Researcher: The target is a DUF4296 domain-containing protein from Phaeodactylibacter sp.: MHKWFLGFFVLLFLTIAACKPRPARLPIEEKQLISVLIDVHVAEAAVQGLRGHTKDSIINLYYEQICQIHGLERATFESAMESLREDPVRLEKLYNEVMKEMERREAAQE

The starting binder is a nanobody, numbered sequentially along its chain: QVQLQESGGGLVQSGGSLRLSCAASRNIIRSAAFGWYRQAPGNQRELVASIYIDGDIRYVDSVKGRFTISRDIAENTVYLQMNSLNPEDTAVYYCKGMELEGFSLVAYWGKGTQVTVSS

Structure prediction before any mutation:
């Protein structure tokens, strides 16, 4: 009976070790994603100081508006945001480009 | 949470030089973007120079070749070397830091330092 139990444990261990996926490609083109993240930054700032269900409800409305403005399915948006949460180096690199674009837009309005 | 303190401003003759310093109360120089801004009386605050997290640097056209932004991670300080100053550079100069927290950019501003360029 122990021989079957050991075989099961070894198979389970191997499947766990083999489940590391490649980093997902972002499902949104980078130029569009920079514009999306500018809008996300504004939405996040607008709900700063809100808590609990109210914060969640209002940020969800903003995310729906962002998806409509950019022609994105909500599932595509959520997948991109989750991938960025899991990859802080990529997020930081994109936010350097976000900062540069925000400064360019400010200069163009003057 | 983070305090920025500018120093190095003052009165200088046209053609002169000044070095502004922006000291951070927490070591964020490696992990944040910084910018120098200026505001002359009656004007909106305007960008002068930026240094981003990756070390990329940007200047506005009116200061290119005259101003240099830099950072010293060990001293927790960002600098603006200003050469060939002219009266149009007269303004209050502000340091701005920006950190990324989640998907939100958090800005910190210094109180400003006066730069006055006489003819």
């Amino acid at each position: 009976m122990h021989k079957w139990f050991l075989g099961f444990f070894v198979l389970l261990f191997l499947t766990i070790a083999a489940c590391k996926p490649r980093p997902a490609r972002l499902p949104i083109e980078e130029k569009q994603l920079i514009s999306v993240l500018i809008d996300v930054h504004v939405a996040e700032a607008a709900v700063q100081g809100l808590r609990g269900h109210t914060k969640d409800s209002i940020i969800n409305l903003y995310y729906e508006q962002i998806c409509q403005i950019h022609g994105l399915e909500r599932a595509t948006f959520e997948s991109a945001m989750e991938s960025l949460r899991e990859d802080p180096v990529r997020l930081e690199k994109l936010y350097n480009e976000v900062m540069k674009e925000m400064e360019r837009r400010e200069a163009a309005q003057e | 949470q983070v305090q920025l303190q500018e120093s190095g401003g003052g009165l200088v003759q046209s053609g002169g030089s000044l070095r502004l310093s922006c000291a951070a109360s927490r070591n964020i120089i490696r992990s944040a973007a910084f910018g120098w801004y200026r505001q002359a009386p009656g004007n909106q605050r305007e960008l002068v120079a930026s240094i981003y997290i990756d070390g990329d640097i940007r200047y506005v056209d009116s200061v290119k070749g005259r101003f240099t932004i830099s950072r010293d991670i060990a001293e927790n300080t960002v600098y603006l070397q200003m050469n060939s100053l002219n009266p149009e550079d007269t303004a209050v100069y502000y340091c701005k830091g920006m950190e990324l927290e989640g998907f939100s950019l958090v800005a910190y501003w210094g109180k400003g330092t006066q730069v006055t360029v006489s003819s």

How does it sit?

Modeller: Every structure and outcome here is computed rather than measured. The nanobody lies against the target's helices. Its CDR2 follows the stretch from target E92 to E103. In CDR3, F103 nestles among target V40, M81, L84, R85, L91 and Y95, while L105 rests against target H41, Y95, M99 and M102.

Researcher: What is D54T+L100W likely to do to binding?

Modeller: Likely diminish it greatly. Binder T54 adds hydrogen bonds to target N96, but W100 leaves target L91, reaching V98 and M99. Binder F103 and L105 each lose an interaction with target Y95, so the bulky indole may unsettle CDR3, though either change could be responsible.

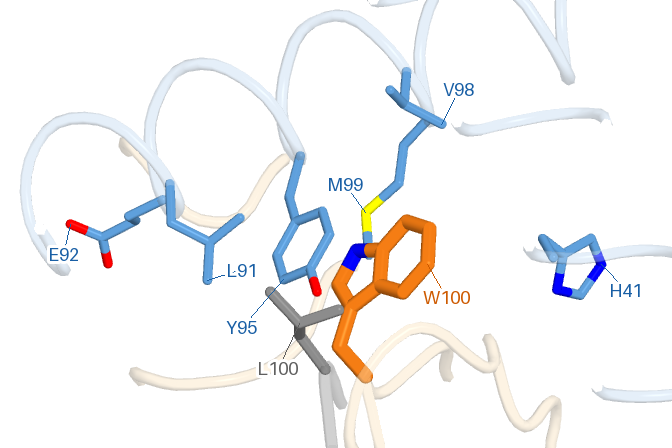
L100W near target L91, Y95, V98 and M99, with the old side chain gray, the new one orange and target residues blue. Throughout, dashed lines are the polar contacts of just the one model drawn; the discussion ignores those that don't recur across predictions.

Researcher: If the starting design acquires S31G+Y52F, which way does binding move?

Modeller: Upward, most likely, making this candidate the parent for further changes. Binder F52 gives up the hydrogen bond to target E103 but still covers M99, K100 and E103, suggesting the ring matters more than the hydroxyl. In CDR1, G31 only grazes target E92. Binder I53 gains packing against target N96 and M99. Neither change can claim sole credit.

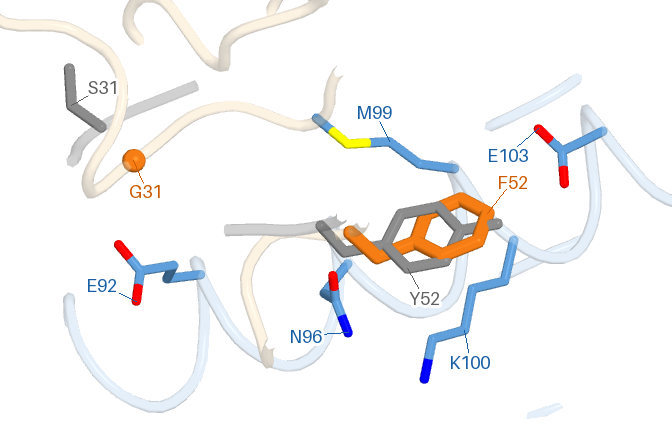
Y52F and S31G with target E92, M99, K100 and E103.

Researcher: Would D54T+L100M be worth keeping?

Modeller: No, predicted binding falls steeply, and the candidate has no reliable pose. In the parent, binder D54 hydrogen-bonds to target N96 and forms a salt bridge with target K100, which neutral threonine cannot replace. Both candidates containing T54 fare badly, but both also alter binder position 100.

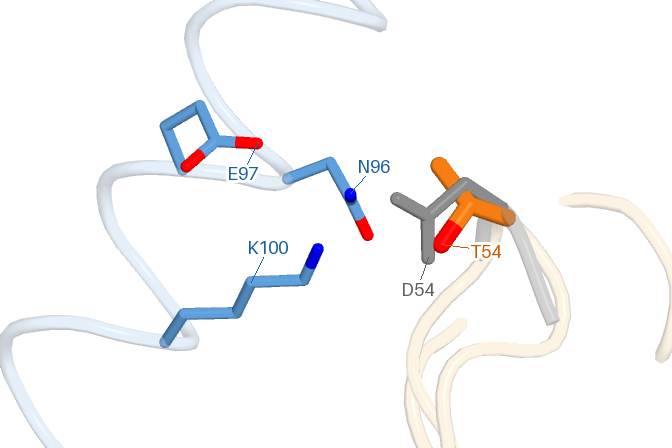
D54T laid onto the parent's pose, near target N96, E97 and K100.

Researcher: Does I53R+L105Y favour or disfavour binding?

Modeller: The predictions strongly disfavour it. Binder R53 gains a salt bridge with target E92 but surrenders packing on N96 and M99. Binder Y105 no longer packs against target H41 or M102. The new charge pair apparently cannot repay the lost fit in both loops.

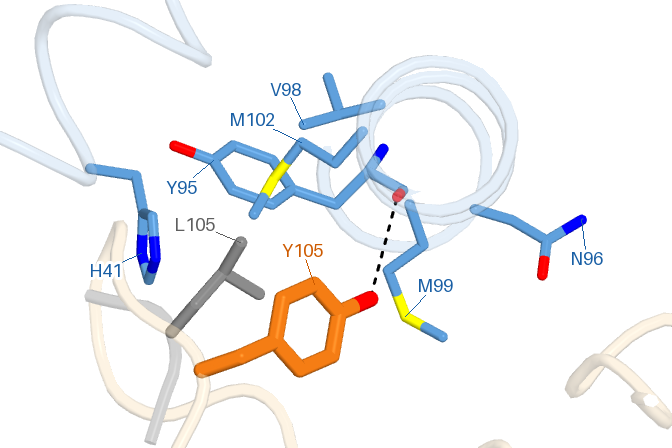
L105Y among target H41, Y95, M99 and M102.

Researcher: Is S50Y+L100Y bad news for binding?

Modeller: Yes, the predicted binding is weaker. Binder S50 hydrogen-bonds to target E103, whereas Y50 merely leans on it. Binder Y100 retains target L91 and Y95 and adds E92. Losing the small donor beside a carboxylate is a plausible cause, though not an isolated one.

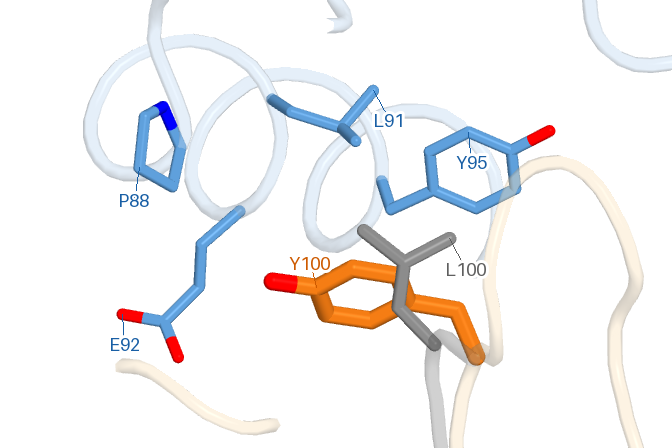
L100Y beside target L91, E92 and Y95.

Researcher: What is the likely effect of S50H+F52H?

Modeller: Likely much weaker binding. Both histidines hydrogen-bond to target E103, but binder H52 loses target M99. Binder R58 also lets go of target K100, and framework L47 of target E103. I infer that added polar bonds are a poor substitute for the phenyl ring and its neighbours' packing.

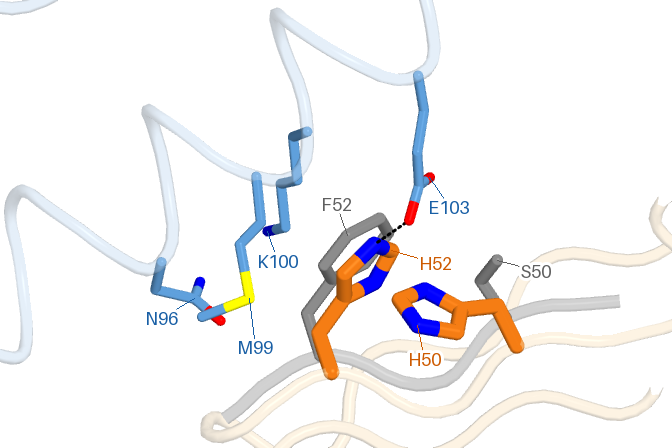
F52H and S50H facing target M99, K100 and E103.

Researcher: Suppose the parent acquires L100K+S104L. Where does binding go?

Modeller: Most likely up, and this becomes the parent. Binder S104 hardly reaches target E44, while L104 lies against E44, A45 and Q48. Binder F103 also gains target L37 and V40. Binder K100 preserves the contacts with target L91 and Y95, presumably through its methylene chain. The enlarged patch suggests a benefit from leucine, although the changes arrive together.

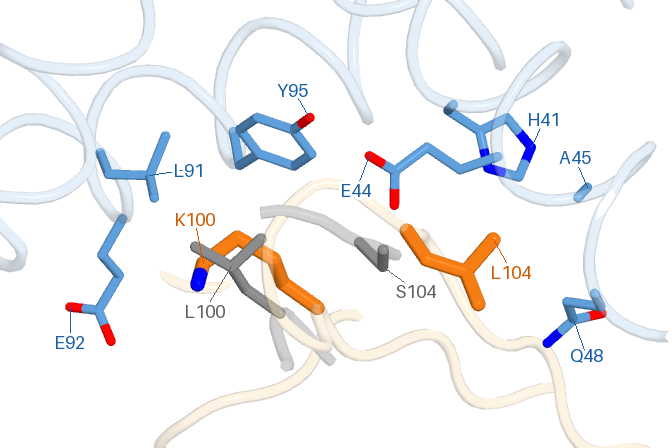
L100K and S104L with target E44, A45, Q48, L91 and Y95.

Researcher: Is I53V+E99H worth adopting for binding?

Modeller: Not especially; predicted binding barely changes, so the parent stays. Binder V53 keeps its backbone hydrogen bond and packing with target N96 but falls short of E92 and M99. Binder position 99 only brushes target M99 with either side chain.

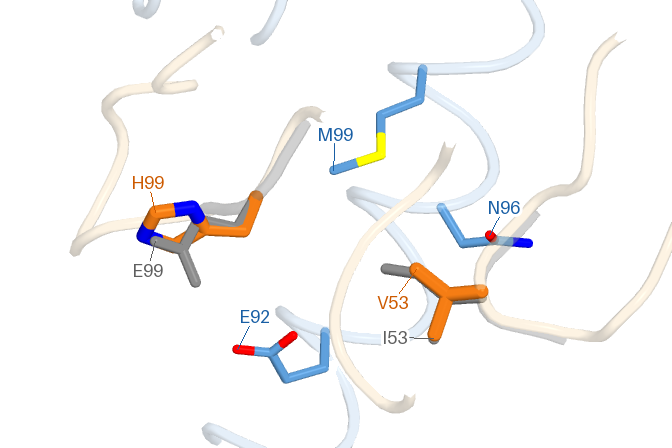
I53V and E99H near target E92, N96 and M99.

Researcher: Comment on whether I53L+F103R favours binding.

Modeller: It is predicted to disfavour binding. Binder L53 reproduces isoleucine's contacts. Binder R103, however, loses target L37, L84, L91 and Y95, and brings positive charge near R85. It finds a hydrogen bond to target Y63, but this largely hydrophobic pocket seems better suited to phenylalanine.

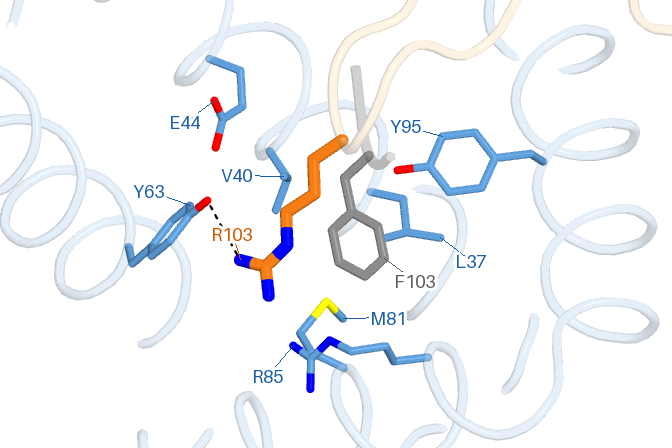
F103R with target L37, V40, Y63, M81, R85 and Y95.

Researcher: Does A33V+G102R spell trouble?

Modeller: Yes, modelled binding declines. Binder V33 in CDR1 makes fuller contact with target M99, and R102, like the glycine, scarcely meets target L91. The contacts do not explain the decline; CDR3 may need glycine's flexibility.

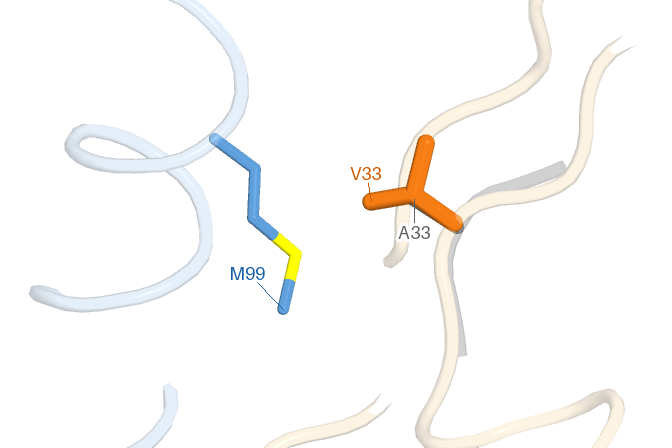
A33V beside target M99.

Researcher: What should I53V+L104P do to binding?

Modeller: Likely weaken it severely, with no dependable pose emerging. Binder V53 appeared earlier with little effect, so suspicion falls on P104. Proline removes the leucine that covers target E44, A45 and Q48, and restricts the backbone between binder F103 and L105.

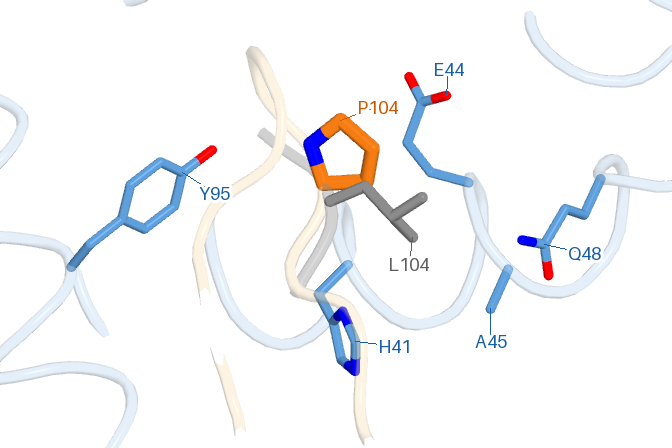
L104P near target E44, A45 and Q48.

Researcher: With F52G+G102M in the parent, which direction does binding take?

Modeller: Sharply downward, most likely, and the placement is too uncertain to read contacts. Binder G52 lacks the ring that covers target M99, K100 and E103. Binder M102 again replaces the CDR3 glycine, so either change could contribute.

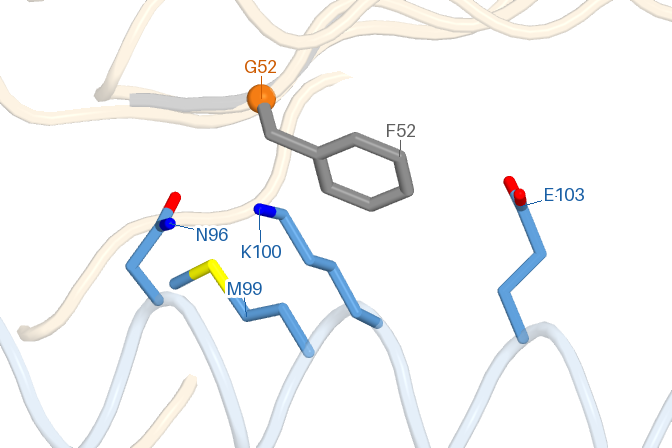
F52G laid onto the parent's pose, near target M99, K100 and E103.

Researcher: Would F103E+L104D earn its place?

Modeller: No, predicted binding drops heavily. Binder E103 forms a salt bridge with target R85 but abandons the pocket's hydrophobic packing. Binder D104 sets negative charge beside target E44, and binder L105 loses target M99 and M102. Lost packing and repulsion probably outweigh the bridge.

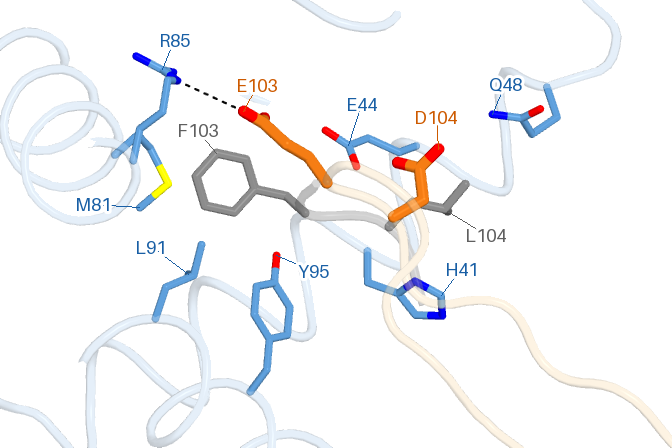
F103E and L104D with target E44, R85, L91 and Y95.

Researcher: Is D56E+L105F favourable or unfavourable?

Modeller: Strongly unfavourable, in the predictions. Binder E56 maintains the salt bridge with target K100. Binder F105 keeps leucine's partners, target H41, Y95, M99 and M102, and adds V98. Nothing in those contacts accounts for the drop, though a rigid ring might fit awkwardly.

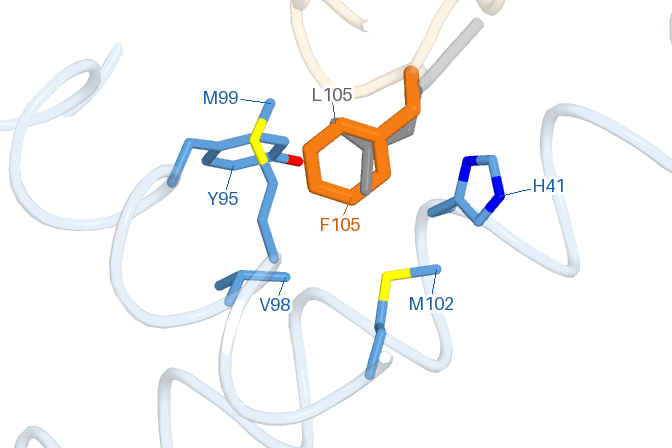
L105F among target H41, Y95, V98, M99 and M102.

Researcher: Is D56E+K100N bad news?

Modeller: No, it is good news for predicted binding, and becomes the parent. Binder E56 still pairs with target K100, while binder N100 releases target L91 and keeps Y95. Binder A33 gains packing on target M99, and F103 on target E44. The source of the improvement is unclear, but with E56 tolerated here, L105F looks responsible for the previous loss.

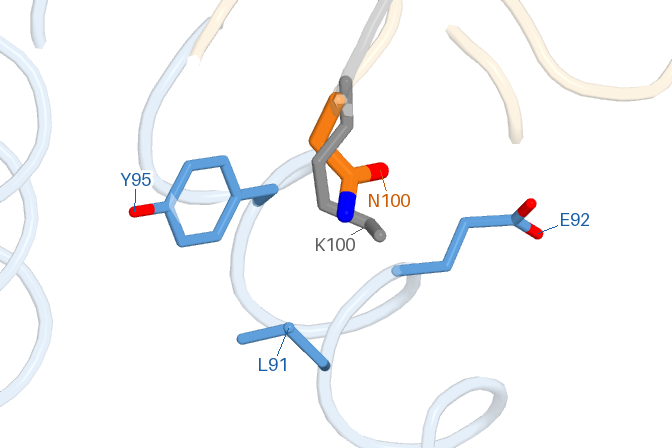
K100N beside target L91, E92 and Y95.

Researcher: How is N100V+L104K likely to affect binding?

Modeller: Likely diminish it, so the parent stays. Binder V100 touches target Y95 as asparagine does. Binder K104 hydrogen-bonds to target Q48 but loses packing on A45 and Q48, and forms no salt bridge with E44. This patch may prefer nonpolar cover, although valine could share the blame.

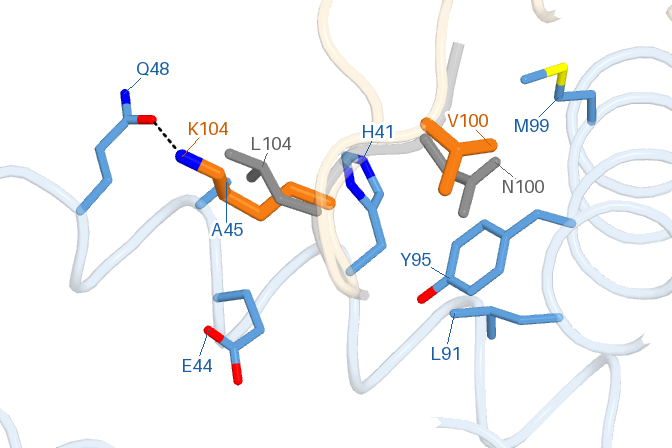
L104K and N100V with target E44, A45, Q48 and Y95.

Researcher: Which design comes out best?

Modeller: The one carrying S31G+Y52F+D56E+L100N+S104L, with a confidently modelled interface and far better predicted binding than the start: QVQLQESGGGLVQSGGSLRLSCAASRNIIRGAAFGWYRQAPGNQRELVASIFIDGEIRYVDSVKGRFTISRDIAENTVYLQMNSLNPEDTAVYYCKGMENEGFLLVAYWGKGTQVTVSS

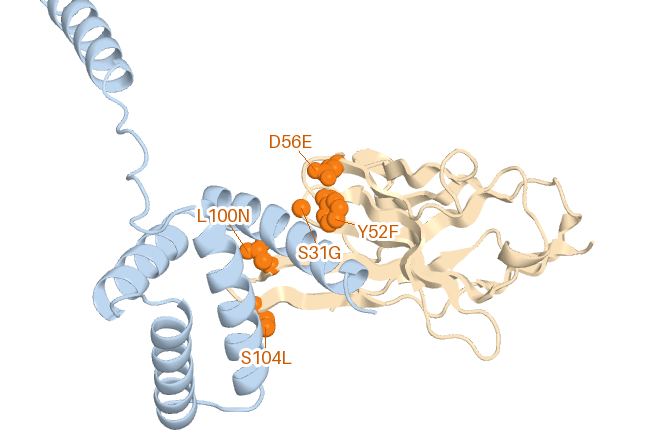
The final complex, with the target pale blue, the binder pale orange and side chains that differ from the start as orange spheres.

Researcher: What does this target want from a binder?

Modeller: The predictions favour a hydrophobic CDR3 core: F103 in the pocket around target L37, V40, M81, L84, L91 and Y95, L104 across target E44, A45 and Q48, and L105 against target H41, M99 and M102. Beside it, they favour keeping binder G102, with polar asparagine at binder position 100.

In CDR2, they favour F52 over target M99, K100 and E103, and an aliphatic residue at 53 against target N96. Around these, the binder's acidic D54 and E56 pair with target K100, while binder S50 and R58 engage target E103.

Since every candidate combines two changes, individual preferences remain inferences. The predictions discourage charges at binder 103 and 104, proline at 104, aromatic rings at 105 and removal of the ring at 52. Above all, they disfavour trading snug nonpolar packing for an extra hydrogen bond or salt bridge.